A glycine, the one residue with no side chain, lay in the middle of the binding site on a bacterial Wzt C-terminal domain-containing protein. It sat in a β-strand between an isoleucine and a valine, and a nanobody directed at this surface was varied by one or two mutations at a time.

Target sequence: MQTIKPNVKAMLLCDMVITEKGTGKNSLIGIFESISVKQFPCIYGRMGVYINFTGALGKYTFRLELVDVEENVTIGVSTVSDFEVVDKLKTVNLVFILEGLKFNHPGRYEFRFFANDQICENKTFSVEKI

Starting nanobody: EVQLVESGGGLVKPGGSLRLSCAASGFTLSNYAMAWFRQAPGKEREFVSAILKSGSTFYADSVKGRFTISRDNAKNSLYLQMNSLRAEDTAVYYCARGLEVNGFVHFGRVDYWGQGTLVTVSS

Modelled complex:
């Protein structure tokens, strides 16, 4: 009640995020719904998670969890603390650059985005053996 | 030399409580993400709980509301308070130092493990 749940407008996985110096514009390179890996376990070098939302007001701790859907276990987490939004109508962009993710097996995985411990959005992707 | 030494395991009846401790040496515990994992016989090691450098805590769904992770920076120690214990909580519990890159902690990329402490929940 005191904390408004953000309205997520986009949640995208990509190979790389380029943020223009000076303008702050983001370019998302290589948007994907799946990744292909030759052998397991693997250390996946780099990817980006882009999140765009409106309707937030006040102070937030945002959390991004990576979940192995098939085992139903959280395998990693990131947080952004003490984030203040002063204008409910303003669009906010969050970019997570993730390096060295370890995938133990092929299957379905999911990023889950939380604002002050409330689930706001999720994005499922597949990791496939080639 | 980094060392993690767990203690506090033992035999307990269902519904009981235990407090696990992990004494850290060779590093300042509050500068790292720290975690508890467990491994039941015949199963893979699984995540239980984590506390990040910021103090934020996370719990596996199976233990939420029953387990509490904490740390005492003065004693350089990590704790796991386990309440309302169930038979399925029987496992060897491990203290772990997590690997954090760009503010992301991947629980499968632990850089140091303790030797473990056995918790048995049985009638």
């Amino acid at each position: 009640m005191q904390t408004i749940k953000p309205n997520v407008k986009a949640m995208l996985l990509c190979d790389m995020v380029i943020t223009e110096k000076g303008t702050g514009k983001n370019s998302l390179i290589g948007i994907f719904e799946s990744i292909s890996v030759k052998q397991f376990p693997c250390i996946y070098g780099r990817m980006g998670v882009y999140i765009n939302f409106t309707g937030a007001l006040g102070k937030y701790t945002f959390r991004l969890e990576l979940v192995d859907v098939e085992e139903n276990v959280t395998i990693g987490v990131s947080t952004v603390s003490d984030f203040e939004v002063v204008d409910k109508l303003k669009t906010v962009n969050l970019v997570f650059i993730l390096e060295g993710l370890k995938f133990n097996h092929p299957g379905r995985y999911e990023f889950r985005f939380f604002a002050n411990d409330q689930i706001c959005e999720n994005k499922t992707f597949s990791v496939e053996k080639i | 030399e980094v060392q993690l030494v767990e203690s506090g395991g033992g035999l307990v009846k269902p519904g009981g409580s235990l407090r696990l401790s992990c004494a850290a040496s060779g590093f300042t515990l509050s500068n790292y993400a720290m975690a508890w994992f467990r491994q039941a016989p015949g199963k893979e090691r699984e995540f239980v709980s984590a506390i990040l450098k910021s103090g934020s805590t996370f719990y596996a769904d199976s233990v939420k509301g029953r387990f509490t992770i904490s740390r005492d920076n003065a004693k350089n120690s990590l704790y796991l308070q386990m309440n309302s214990l169930r038979a399925e909580d029987t496992a060897v519990y491990y203290c772990a130092r997590g690997l954090e890159v760009n503010g992301f902690v991947h629980f499968g990329r632990v850089d140091y493990w303790g030797q473990g402490t056995l918790v048995t929940v049985s009638s």

All structures and binding changes were computed predictions rather than laboratory measurements. Residues are numbered sequentially along each chain, not by an antibody scheme.

In the starting model, the nanobody's CDR3 ran alongside that glycine, target Gly76, and made backbone hydrogen bonds with its neighbors Ile75 and Val77. The loop also reached a second stretch of the target, from Leu98 to Lys102, while CDR2 rested against Arg63 and Val77. Each design was built from, and compared with, the best one so far, called the reference.

The first design combined N31T in CDR1 with H106Y in CDR3. Asn31 had no lasting contact with the target, whereas His106 lay against target Leu101 and Lys102 and hydrogen-bonded to the Lys102 backbone. Owing to these mutations, the predicted complex weakened greatly, and the starting nanobody remained the reference. The variant could not be placed reliably on the target. The larger, rigid tyrosine ring may have fitted poorly, although an effect of N31T could not be excluded.

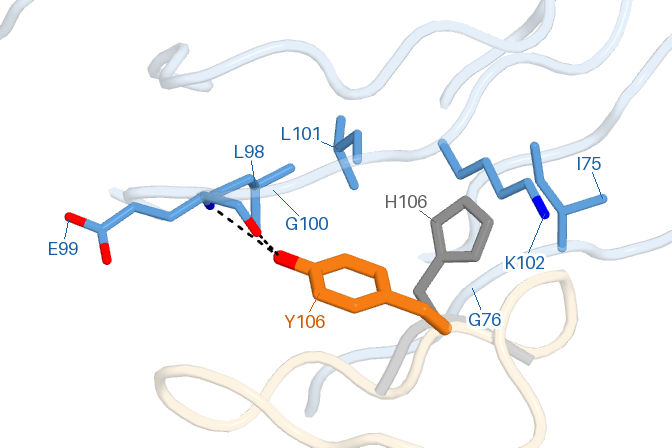
H106Y is shown with the old side chain in gray, the new one in orange, and target residues, including Leu101 and Lys102, in blue. Dashes in these pictures mark polar contacts in a single prediction; the discussion ignores those that don't recur across predictions.

The next design paired V101I with R109S, both in CDR3. Val101 only grazed target Glu99, while Arg109 leaned on target Ile43 and Lys102 and hydrogen-bonded to the backbone of Gly100. Taken together, the mutations appeared to disfavor predicted binding strongly and were dropped. No dependable arrangement of the complex emerged. Serine is much too short to reproduce the reach of arginine, which made R109S the likelier cause.

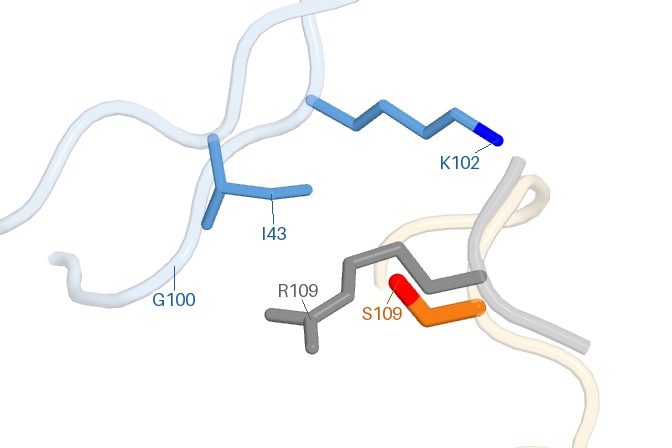
R109S is shown with target Ile43, Gly100 and Lys102.

L29F in CDR1 was then combined with G108N in CDR3. Leu29 made no persistent target contact, and Gly108 merely brushed target Ile75 and Lys102. In a word, the prediction was better, and by a wide margin, so this design became the reference. Phe29 stayed off the interface, but Asn108 settled against Lys102 and hydrogen-bonded to its backbone. Binder His106 meanwhile left Lys102 for target Gly100 and the backbone of Glu99. These contacts plausibly anchored the loop more firmly, though Phe29 may also have helped from within the nanobody.

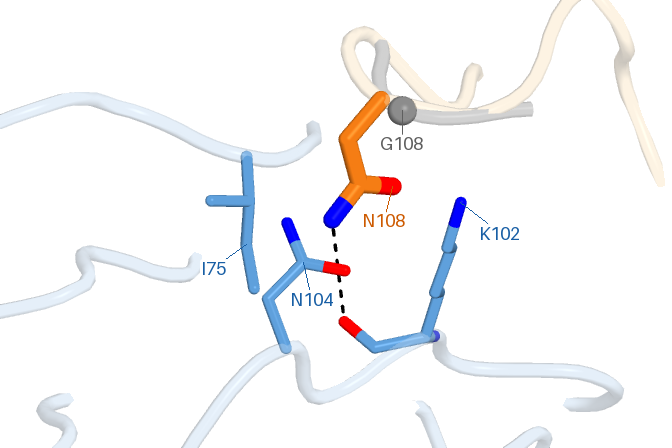
G108N is shown with target Ile75, Lys102 and Asn104.

F104V and F107S replaced both phenylalanines of CDR3. Phe104 nestled among target Leu66, Gly76, Val77, Ser78, Leu98 and Leu101. Phe107 covered the target strand from Thr74 to Val77 and shared a backbone hydrogen bond with Ile75. When the pair was modeled, the complex was severely destabilized, and the reference stood. No credible binding position was found, probably because the small side chains could not cover the nonpolar surface around Gly76.

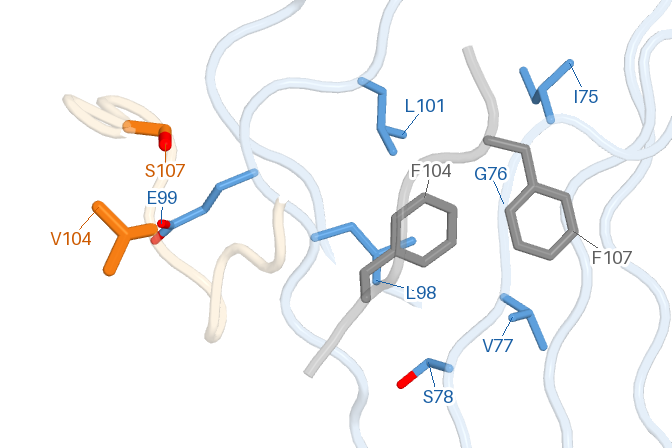
F104V and F107S are overlaid on the reference pose, with target Ile75 to Ser78, Leu98 and Leu101.

V110P altered a residue near the end of CDR3 that had no regular contact with the target. The outcome was a gain in predicted binding, and the mutation joined L29F and G108N in the reference. Pro110 did not engage the target either, so contacts did not explain the gain. Proline restricts backbone rotation and may have helped hold the loop in its binding shape.

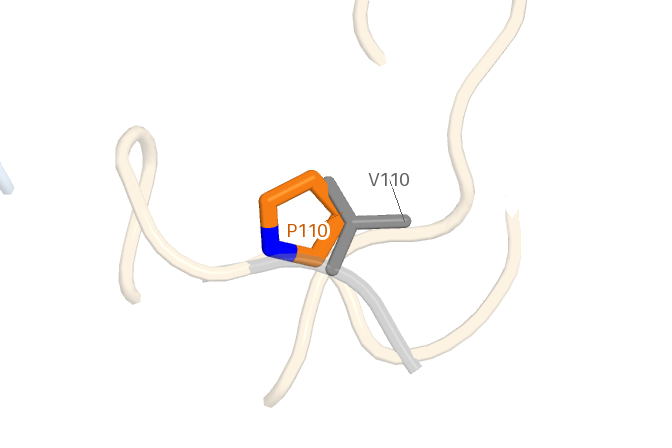
V110P is shown with no target residue near enough to be drawn.

V101I was next tested alone, at the binder position that lightly touched target Glu99. Taken on its own, it appeared neutral for predicted binding and was not kept. Isoleucine made the same glancing contact, so its extra carbon seemed to have little to do. This supported the inference that R109S had caused the earlier loss, although the reference had since changed.

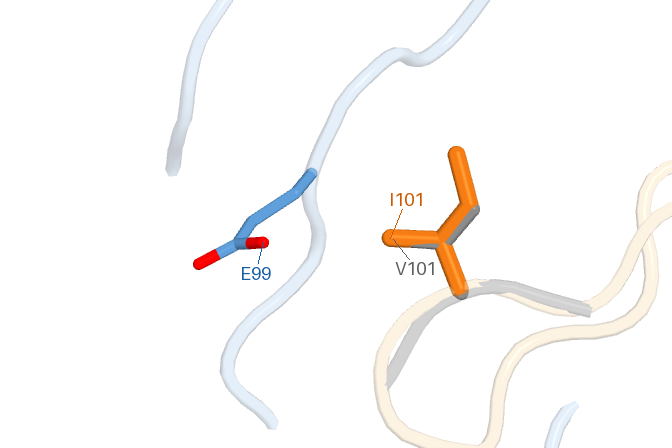
V101I is shown beside target Glu99.

Another design joined F58M in CDR2 to N108F. Phe58 rested on target Arg63, Glu65 and Val77, while Asn108 contacted target Ile75 and Lys102 and bonded to the latter's backbone. With these two mutations the modeled complex weakened sharply, and neither was retained. Met58 only skimmed Arg63 and Val77, and Phe108 scarcely reached target Gly100. The whole nanobody shifted, separating its Phe47, Leu52 and Asp61 from target Val73, Val77 and Asn72, respectively. Either the loss of a flat ring at position 58 or the loss of a hydrogen-bonding amide at 108 could have unseated it.

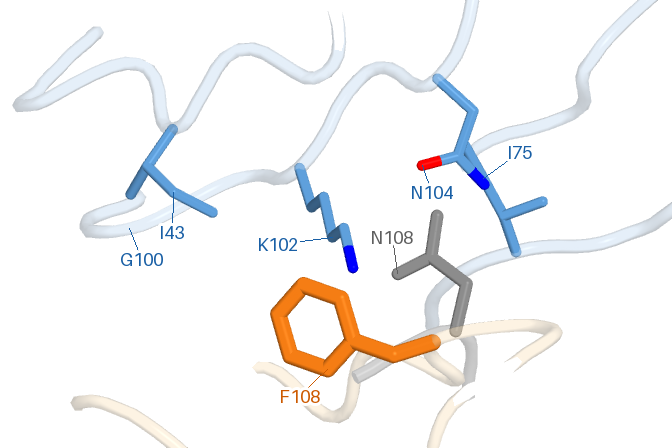
N108F is shown with target Ile43, Ile75, Gly100, Lys102 and Asn104.

L52F was combined with F107Q. Leu52, in CDR2, touched target Val77, and Phe107 lay along the same strand. Put briefly, the prediction was much worse, and the reference was unchanged. The model gave no trustworthy placement from which to read new contacts. A flexible, polar glutamine was probably a poor substitute for the ring, but added bulk at position 52 might also have interfered.

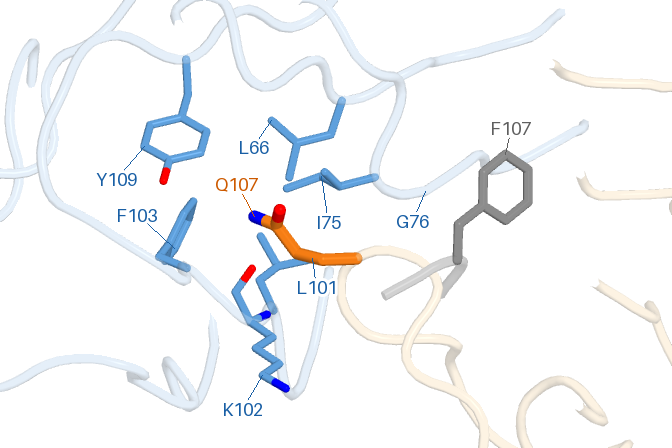
F107Q is overlaid on the reference pose, near target Leu66, Ile75, Gly76, Leu101 and Lys102.

T57P in CDR2 and G98L in CDR3 changed two binder residues that lacked steady target contacts. When they were modeled, the complex was stabilized, and both passed into the reference. Neither new residue formed a lasting contact, leaving the gain unexplained at the interface. Introducing proline and replacing glycine both reduce backbone freedom, so either mutation might have steadied its loop.

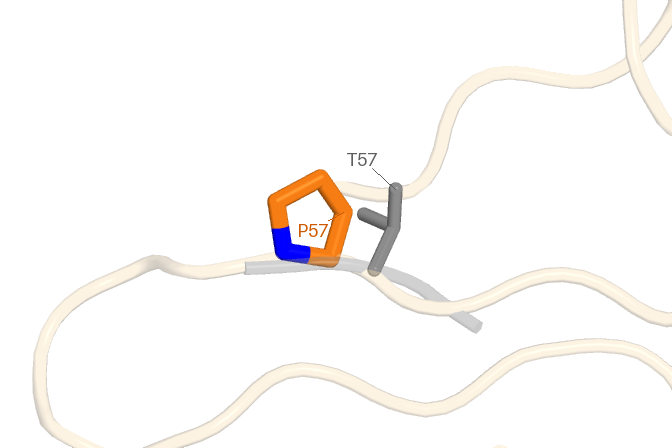
T57P is shown with no target residue within drawing distance.

H106R replaced the histidine that now lay against target Gly100 and Leu101 and bonded to the Glu99 backbone. The outcome was no real change in predicted binding, and histidine stayed. Arg106 hydrogen-bonded to the backbones of Glu99 and Gly100 but lacked the ring's packing. Binder Asn102 also switched its hydrogen bond from the target Ile97 backbone to Glu99. The polar contact gained seemed roughly to offset the packing lost.

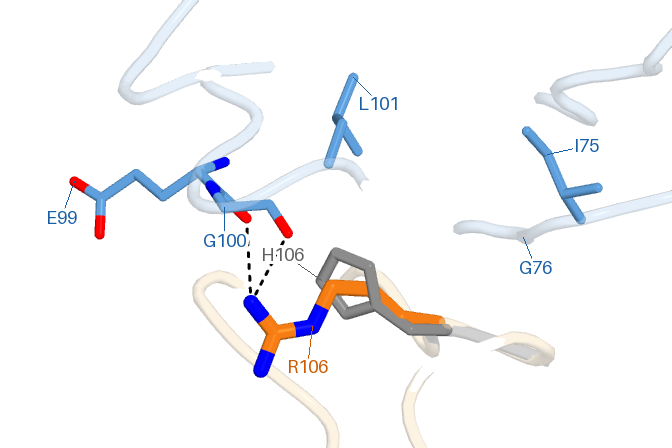
H106R is shown with target Ile75, Gly76 and Glu99 to Leu101.

F104Y and F107W enlarged the two rings flanking target Gly76, the first reaching toward the target's leucines and the second toward Thr74 and Ile75. Owing to this pair, the predicted complex weakened, and the phenylalanines were kept. Both new rings touched the same residues as before. Elsewhere, binder Asn108 gained contact with Ile75, and binder Asp61 lost its hydrogen bond to target Asn72. The contacts offered no clear explanation, though a hydroxyl among leucines or a bulkier indole might have fitted less comfortably.

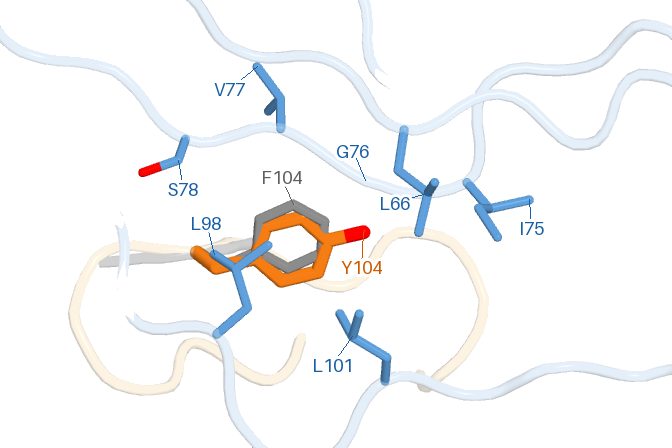
F104Y is shown with target Leu66, Ile75 to Ser78, Leu98 and Leu101.

F104V was then paired with V105S. Phe104 bridged the Gly76 strand and the target's leucines, while Val105 bonded backbone to backbone with target Val77. Together the mutations appeared to disfavor binding in the model and were set aside. Ser105 preserved the backbone bond, but Val104 kept only the contact with target Leu98, and binder Phe107 lost its packing against Gly76. Valine was probably too short to fill the space left by the ring, although V105S may have shared the cost.

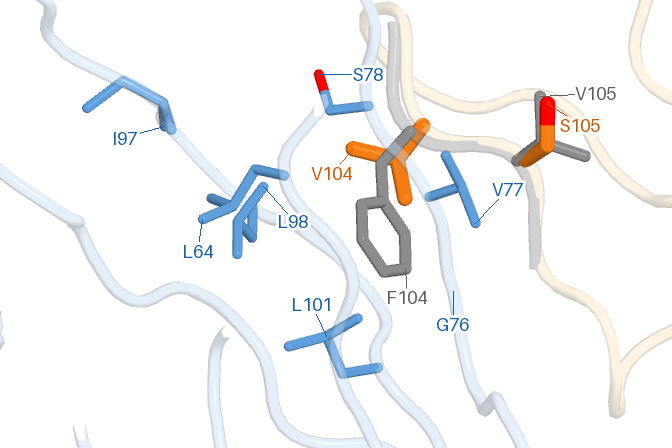
F104V and V105S are shown with target residues including Gly76, Val77, Ser78, Leu98 and Leu101.

F104N and F107N put amides in place of the rings that covered the Gly76 strand and the neighboring leucines. The predicted result, in short, was far worse, and the reference held. The nanobody adopted no convincing position on the target. Asparagine is small and prefers hydrogen-bonding partners, so it was presumably ill suited to this largely hydrophobic patch.

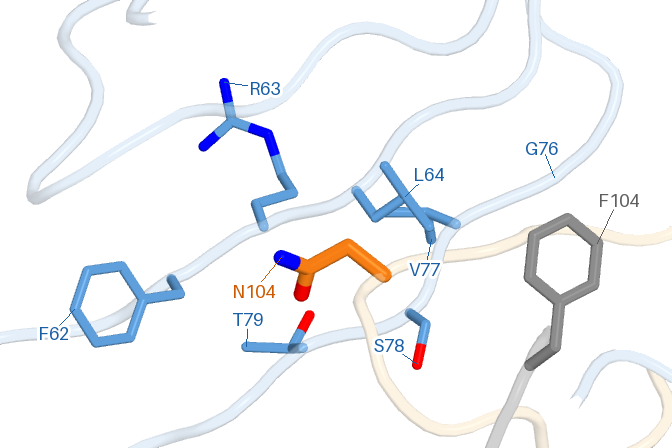
F104N is overlaid on the reference pose, with target Phe62 to Leu64 and Gly76 to Thr79.

G103N and V105L changed two binder residues that hydrogen-bonded through their backbones, to target Ser78 and Val77, respectively. When this design was modeled, the complex was destabilized, and it was not carried forward. Yet both bonds survived, Asn103 added hydrogen bonds to Ser78 and the target Thr79 backbone, and Leu105 gained packing against Val77. The contacts therefore did not account for the loss. Perhaps the loop needed a backbone conformation that glycine adopts more easily.

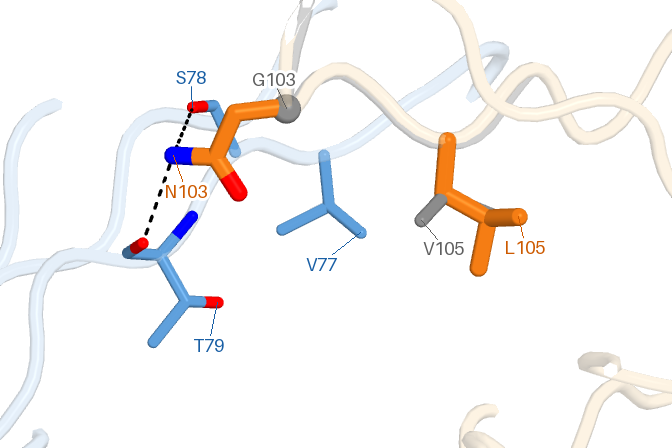
G103N and V105L are shown with target Val77, Ser78 and Thr79.

H106D was combined with N108G, which restored the starting glycine. His106 and Asn108 hydrogen-bonded to the target backbone at Glu99 and Lys102, respectively. The outcome was a large loss of predicted binding, and both mutations were discarded. Asp106 made only faint contacts, while Gly108 bonded to Lys102 through its backbone but no longer packed against it. A charged aspartate cannot donate a hydrogen bond to a backbone carbonyl and may have been repelled by Glu99. Removing Asn108 may also have undone part of an earlier gain.

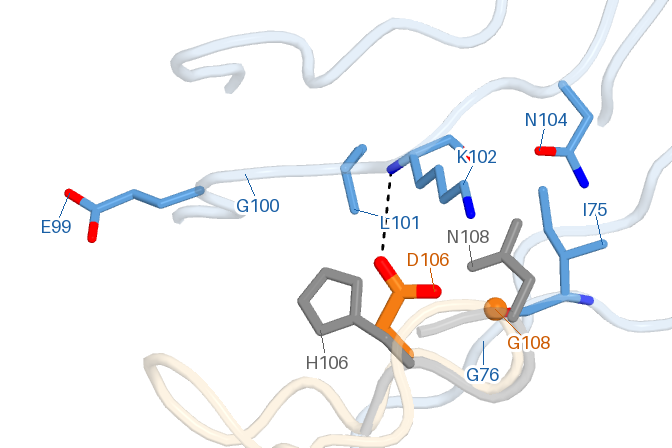
H106D and N108G are shown with target residues including Ile75, Gly76 and Glu99 to Lys102.

V101I was also tried alongside F104E. In this reference, binder Val101 rested against target Glu99, and Phe104 still lay between the Gly76 strand and the leucines. As a result of the two mutations, the computed complex weakened markedly, and the reference was retained. The nanobody moved, Ile101 lost steady contact, and Glu104 hardly engaged the target. Binder Asn102 and Gly103 lost their hydrogen bonds, and Phe107 slipped off Gly76. Since V101I had earlier been neutral, the likely cause was the cost of placing a carboxylate among leucines.

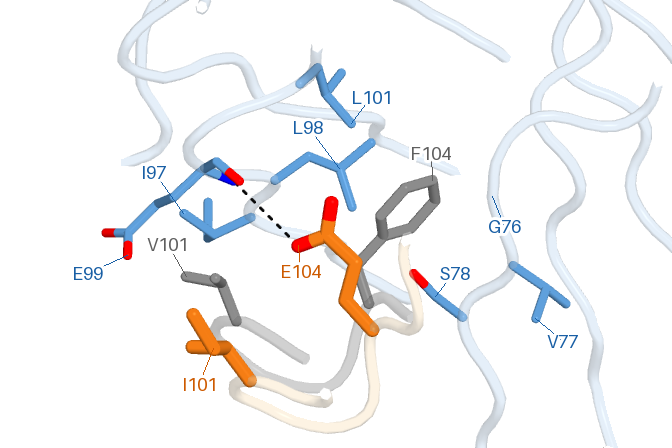
F104E and V101I are shown with target Gly76 to Ser78, Ile97 to Glu99, and Leu101.

V101K and F107D introduced charges where valine had met target Glu99 and phenylalanine had covered target Thr74 to Val77. Taken as a pair, they appeared to disfavor predicted binding heavily, and neither was adopted. No reliable complex was obtained, so a salt bridge from Lys101 to Glu99 could not be assessed. A short, charged aspartate on the nonpolar strand was the more plausible source of the loss.

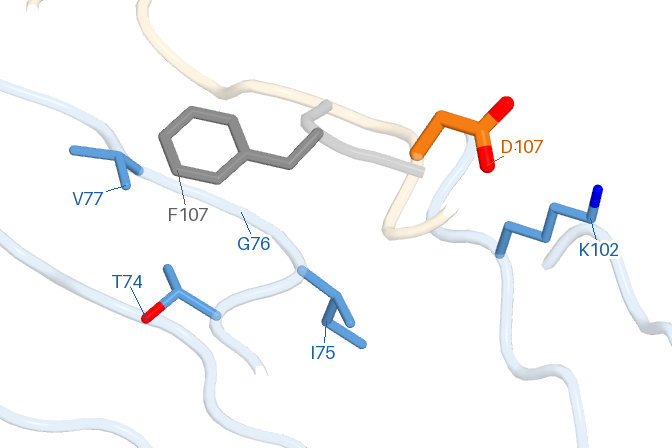
F107D is shown with target Thr74 to Val77 and Lys102.

The best design overall carried L29F, T57P, G98L, G108N and V110P. It was predicted to bind far better than the starting nanobody, and its interface was modeled with confidence.

Final nanobody: EVQLVESGGGLVKPGGSLRLSCAASGFTFSNYAMAWFRQAPGKEREFVSAILKSGSPFYADSVKGRFTISRDNAKNSLYLQMNSLRAEDTAVYYCARLLEVNGFVHFNRPDYWGQGTLVTVSS

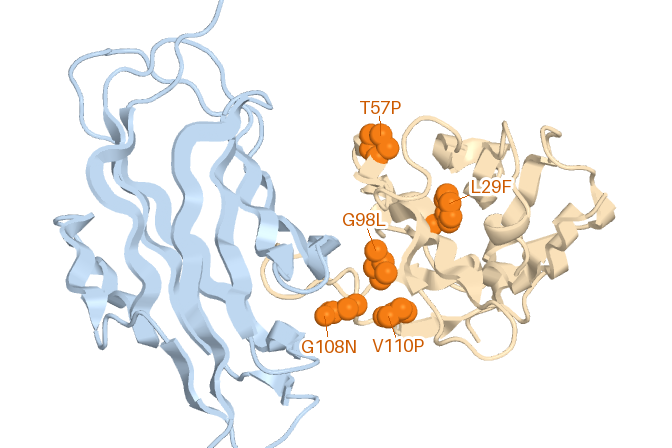
The whole final complex is shown with the target in pale blue, the nanobody in pale orange, and side chains that differ from the start as orange spheres.

For this target, the predictions favored a CDR3 that paired with the Gly76 strand through the backbones of binder positions 103, 105 and 107, and covered it with phenylalanines at 104 and 107. Along the target stretch from Glu99 to Lys102, they favored side chains able to hydrogen-bond to the backbone: histidine or arginine at binder position 106, asparagine at 108 and arginine at 109. Binder Leu52 and Phe58 completed the packing around target Val77. Away from the interface, Pro110 was favored, as were Pro57 and Leu98 as a pair, possibly because they shaped the binder's loops.

The predictions argued against small, polar or charged residues at binder positions 104 and 107 and, less strongly, against enlarging both rings. Designs with tyrosine or aspartate at 106, phenylalanine at 108, serine at 109, or larger residues at both 103 and 105 also fared poorly, although all these warnings came from paired mutations. Additional contacts alone did not ensure better predicted binding.